Nanobody substitutions against a Mycoplasmatota single-stranded DNA-binding protein

Target sequence: MLNQVTLIGRLTHDPFVKTTEDGKKVSDIQIAVQRAFKNMDGLYETDFVSCSLWQGSAEIIENYCKKGSMVAIRGRLQTKRVELASNKTISVIELVGERVIHLSSTFKNAPSCPEEDA

Starting nanobody, numbered sequentially along the chain: QVQLVESGGGLVQPGGSLRLSCAASGFDIEKYHMYWVRQAPGKGPEWLSHMYAFVDDTKYTDSVKGRFTISRDNAKNTLYLQMNSLKPDDTAVYYCVAYDFMHGGRLYWGQGTQVTVSS

Predicted starting complex, target first:
């Protein structure tokens, strides 16, 4: 009965919002999440996590975020069936974001994207 | 229209090398998860290697790790597979596959290129 994931990471790309055939807004994003521990080579690995944002959350990501923006996501995991080319399907896990908070609004450039001011 | 066209296959002796290319059109390969998949006669498909969309991180299955290298050139919209230390067991049709995670999880397959490793 409990299904919750919380993560903080950075967008790997500028977000894109599309409209589904039934009129809902969605943005499928990829978030880079660095592991808090080193691997055997002494390096911090990064996980690239896909997340689907819907309706108001999709609008927030489009309006306030770009590649490199830090975001906090609270969401749920769900299973999704994906068809392989051999007419077989597999079950994969996807993250559906239920709440998104961008964490870098104070450093977001103005609408004109000005170059550095002196 | 999404298209993937593989090339660079052929006949090579054991221990040899080949470089496969996958030219993409109709989309930017940087925005897709890109895979190399092979299928030997009478066997199921084997997913060998991939690169995530937007980032240069790569993954390999154990059977090819250390011998094969996946790469992409976004300016040429082309995915590569450098295959070294080839073995007869590497004989297969090699496919380039693109996964569009942003538009409903659709897979796109190339036509395949034959690689034959024999004496």

All structures and binding outcomes here were computed, not measured.

1. H33S/Y52F was predicted to be strongly deleterious relative to the starting nanobody, which remained the template. H33 in CDR1 had grazed target Q30 and S50, and Y52 in CDR2 had packed against target F48. The candidate could not be placed reliably, so the loss of the imidazole and of the tyrosine hydroxyl could not be told apart.

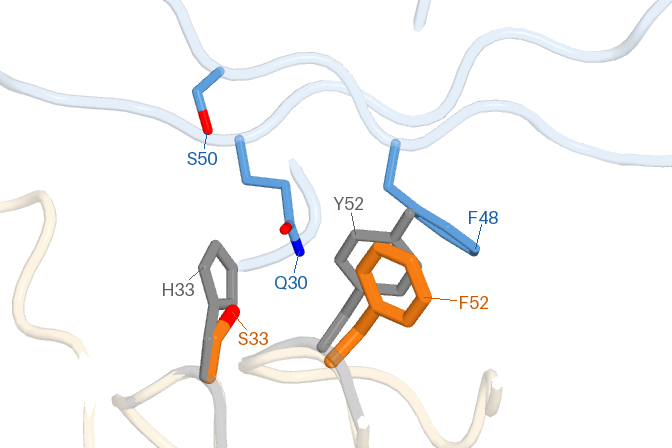
H33S/Y52F overlaid on the template's pose near target Q30, F48 and S50, with old side chains gray, new ones orange and target residues blue. In every panel, a dashed line is a polar contact in that particular model; the text goes by what most predictions agree on, which may be fewer bonds.

2. Y99L/F101T, both in CDR3, was expected to hurt badly. Y99 had only brushed target K80 and V82, whereas F101 had rested on the strand residues D28 and Q30. No dependable pose emerged. Losing the more engaged ring was the likelier cause, though the pair did not isolate it.

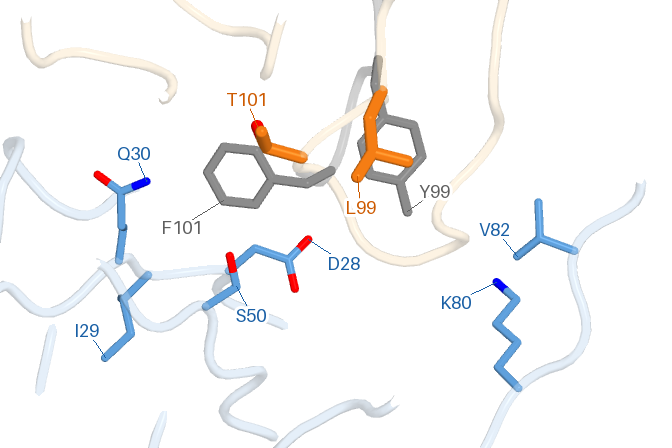
Y99L/F101T with target D28, Q30, K80 and V82.

3. F101M was predicted to be deleterious. The methionine gave up the packing on target D28 and Q30 and made only glancing contact with S50. A flexible hydrophobic chain apparently could not replace a flat ring on this surface.

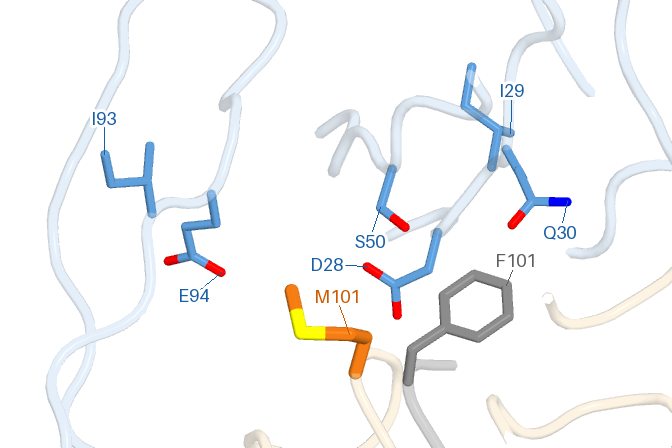
F101M with target D28, I29, Q30 and S50.

4. F101R was expected to hurt severely. Arginine might in principle have paired with target D28, but the candidate had no credible bound position. The site seemed to favor aromatic packing over a complementary charge.

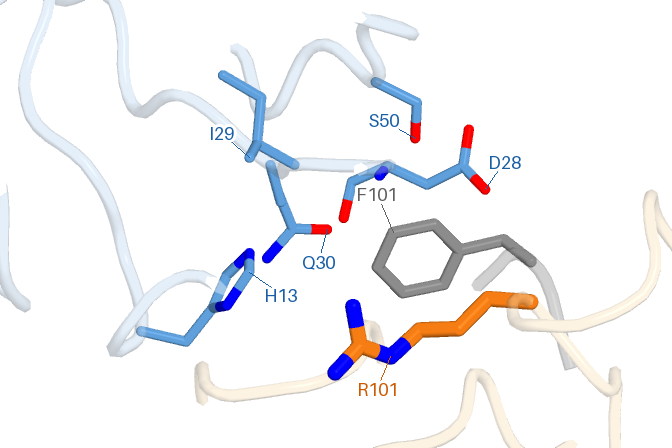
F101R overlaid on the template's pose near target H13, D28 and Q30.

5. M102R, in CDR3, was predicted to be neutral and was not kept. M102 had packed on target F16 and D28, and its backbone had hydrogen-bonded to K18. Arginine retained only the D28 packing and brought its positive charge near that of K18. That these changes cost so little suggested a tolerant position.

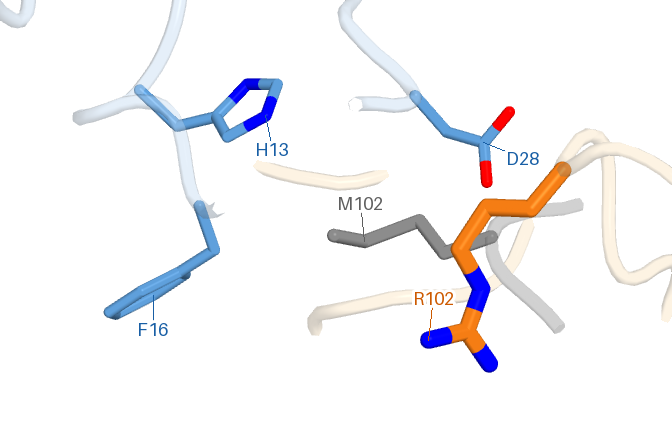
M102R with target H13, F16 and D28.

6. For A53N, in CDR2, the prediction was strongly deleterious. The backbone of A53 had hydrogen-bonded to target Q30, and with asparagine the complex became uncertain. Such a bond requires a close main-chain approach, which may have left little room for a larger side chain.

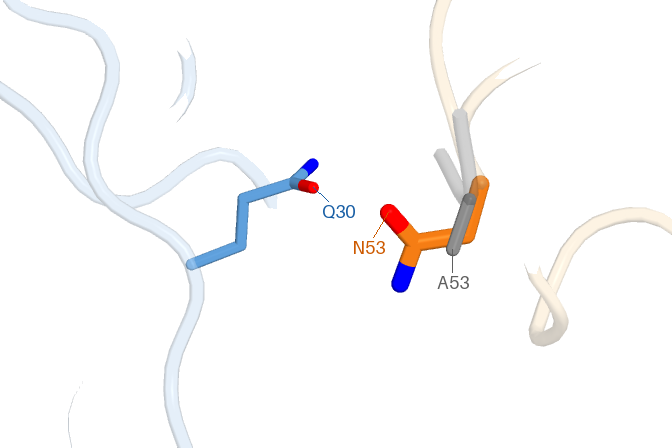
A53N overlaid on the template's pose near target Q30.

7. V55G/L107M was expected to hurt greatly. V55 in CDR2 had lain against target T12 and F48, and L107 in CDR3 against L84. Glycine removed one side chain and methionine made the other more flexible. No trustworthy arrangement was found, and either substitution could have been responsible.

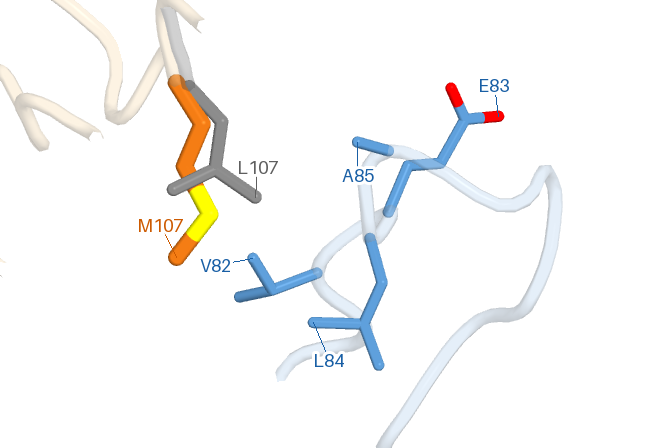
L107M overlaid on the template's pose near target V82, L84 and A85.

8. F54L was predicted to be highly deleterious. This CDR2 ring had covered T12 and H13 in a target loop, and the leucine candidate did not settle convincingly on the target. Hydrophobicity alone was apparently insufficient where a broad aromatic face had been.

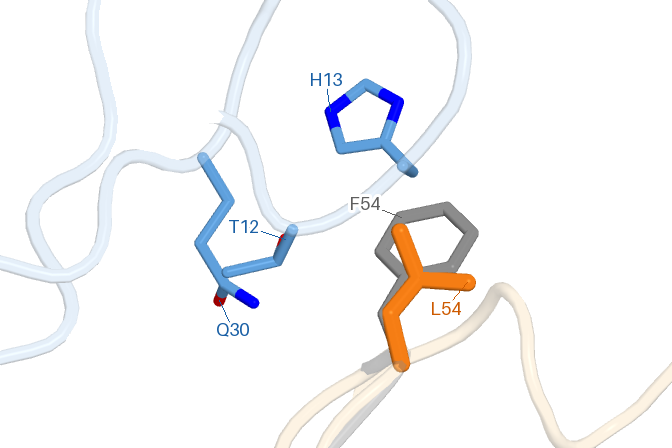
F54L overlaid on the template's pose near target T12, H13 and Q30.

9. D57F/M102Q was predicted to be beneficial and became the template. F57 in CDR2 packed on target F48 as the aspartate had, but without placing a charge beside that nonpolar ring. Q102 kept the backbone hydrogen bond to target K18 while losing methionine's packing on F16 and D28. The gain could not be assigned to either substitution alone.

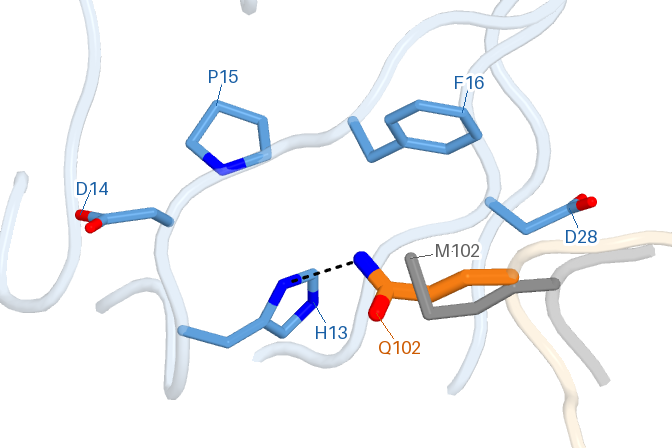
M102Q with target H13, F16 and D28.

10. F57V/F101P was expected to hurt heavily. In the new template, F57 lay on target F48, and F101 spread across H13, D28, I29 and Q30. The candidate's placement was unreliable. Proline removed that ring and would constrain the CDR3 backbone, making it the main suspect, although valine was not tested alone.

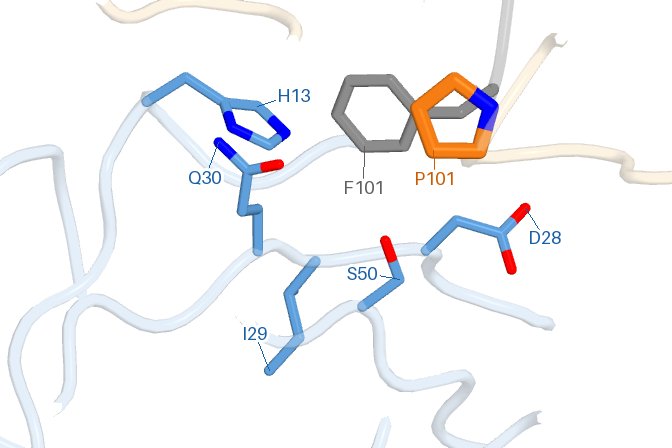
F101P with target H13, D28, I29 and Q30.

11. F54T was predicted to be strongly deleterious. The template's F54 sat against target H13, and threonine yielded no well-defined complex. With both a nonpolar and a small polar replacement faring poorly, the ring itself appeared to matter.

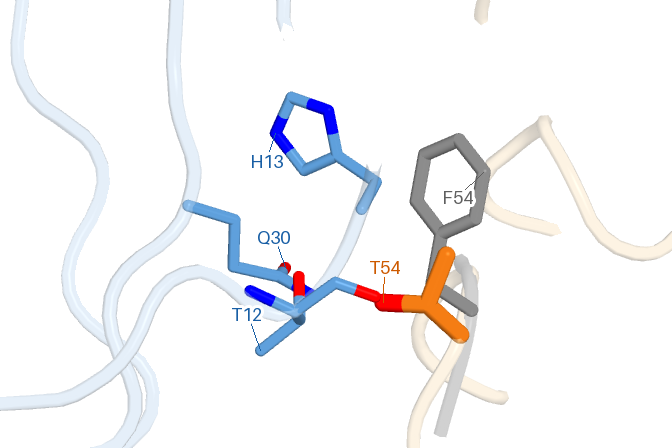
F54T overlaid on the template's pose near target T12, H13 and Q30.

12. G104T, in CDR3, was expected to help and was carried into the template. The glycine had skimmed target K18, and the threonine made no consistent contact with the target, so contacts did not explain the gain. Replacing a flexible glycine may have steadied the loop.

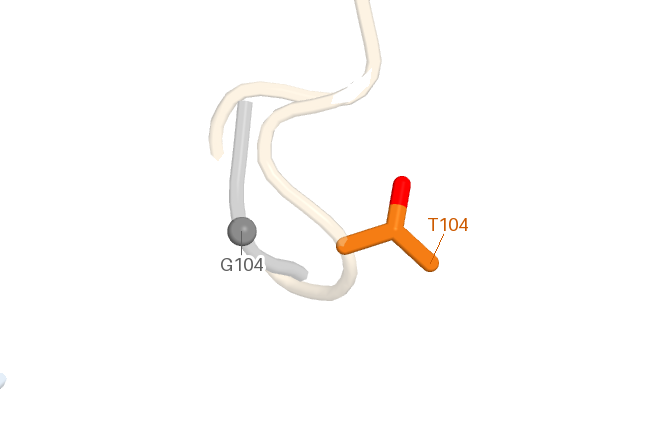
G104T, with the previous nanobody overlaid on the new pose and no target residue near enough to draw.

13. V55S was predicted to be very deleterious. Valine had bridged target T12 and F48, and with serine the binding position could not be established. Together with the earlier glycine candidate, this suggested that the spot needed some nonpolar bulk.

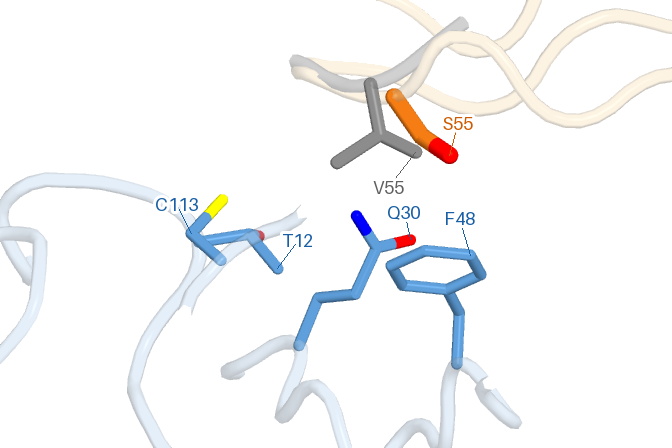
V55S overlaid on the template's pose near target T12, Q30 and F48.

14. F57A was expected to make little difference, and the template kept F57. Alanine still packed against target F48, so a large ring seemed dispensable here. If position 57 had contributed to the gain in candidate 9, removing the aspartate was a likelier reason than adding the ring.

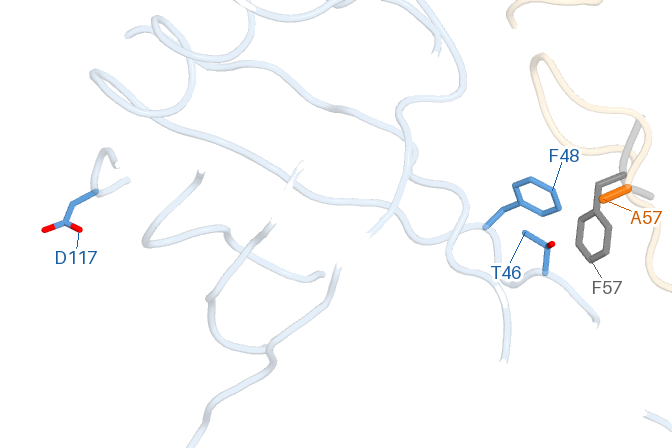
F57A with target T46 and F48.

15. L107F was predicted to be beneficial and joined the template. By this stage L107 no longer touched the target consistently, whereas phenylalanine packed on the strand residues V82 and L84. Framework W109 also gained a hydrogen bond to the backbone of target L84. The larger side chain plausibly reached a hydrophobic patch that leucine had covered poorly.

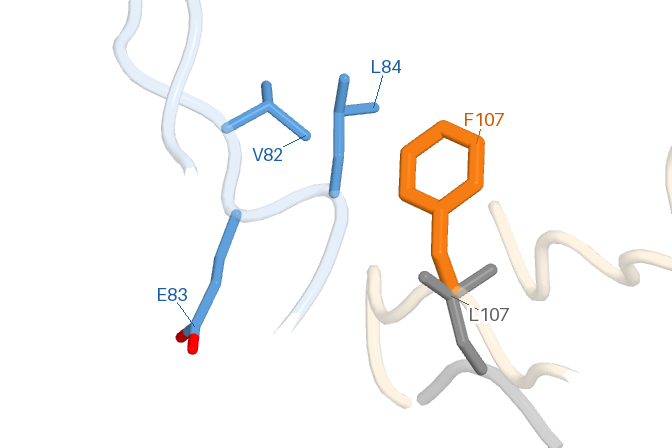
L107F with target V82, E83 and L84.

16. F101L was expected to hurt substantially. Where phenylalanine had spanned target H13, D28, I29 and Q30, leucine only just reached D28 and Q30. As with methionine, a nonpolar side chain lacking the ring seemed unable to cover the site.

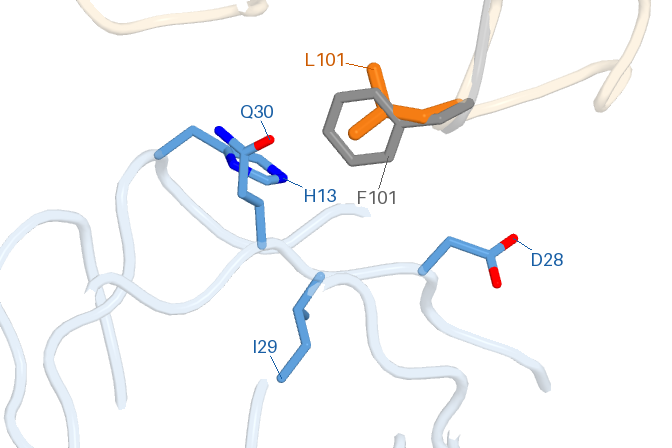
F101L with target H13, D28, I29 and Q30.

17. A53L was predicted to be strongly deleterious. Leucine preserved the backbone hydrogen bond to target Q30 and added packing on it, and F101 picked up contact with target S50. However, H33 lost its hydrogen bond to Q30, F54 came off target T12, and F101 came off target H13. The extra bulk probably displaced these neighbors, consistent with the asparagine result.

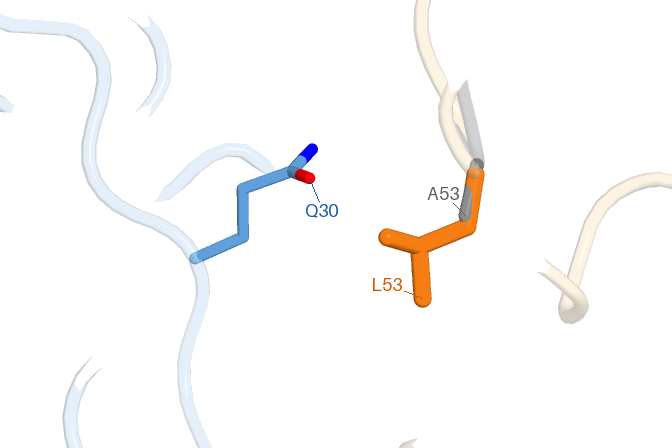
A53L with target Q30.

The best design was candidate 15, carrying D57F/M102Q/G104T/L107F. It had a confidently modelled interface and was predicted to bind far better than the starting nanobody.

Final sequence: QVQLVESGGGLVQPGGSLRLSCAASGFDIEKYHMYWVRQAPGKGPEWLSHMYAFVDFTKYTDSVKGRFTISRDNAKNTLYLQMNSLKPDDTAVYYCVAYDFQHTGRFYWGQGTQVTVSS

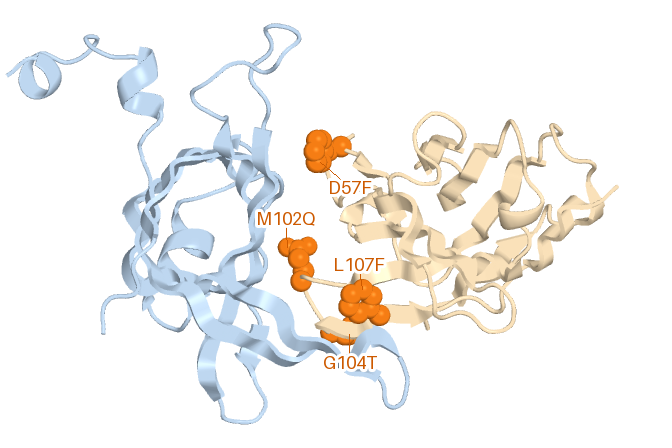
The final complex, with the target pale blue, the nanobody pale orange and side chains that differ from the start as orange spheres.

The predictions favored an interface centered on target Q30, H13 and F48. Nanobody F101 lay across H13, D28, I29 and Q30, and F54 covered T12 and H13. Both appeared to need an aromatic ring, although phenylalanine was the only one tried. Position 53 was best left small, letting its backbone and H33 both hydrogen-bond to Q30. Position 55 favored a nonpolar side chain such as valine between T12 and F48. Y52 and residue 57 also met F48, with phenylalanine or alanine serving about equally at 57.

Beyond that center, a large hydrophobic residue was favored at 107, against target V82 and L84, where framework W47 added packing on L84 and W109 bonded to its backbone. Position 102 tolerated polar residues. In the final model, Q102 hydrogen-bonded to target H13, while H103 packed on F16 and made the backbone bond to K18. Threonine was preferred to glycine at 104 despite lacking a steady contact.

The predictions argued against removing the ring at 54 or 101, enlarging 53, shrinking 55 or making it polar, and combining H33S with Y52F.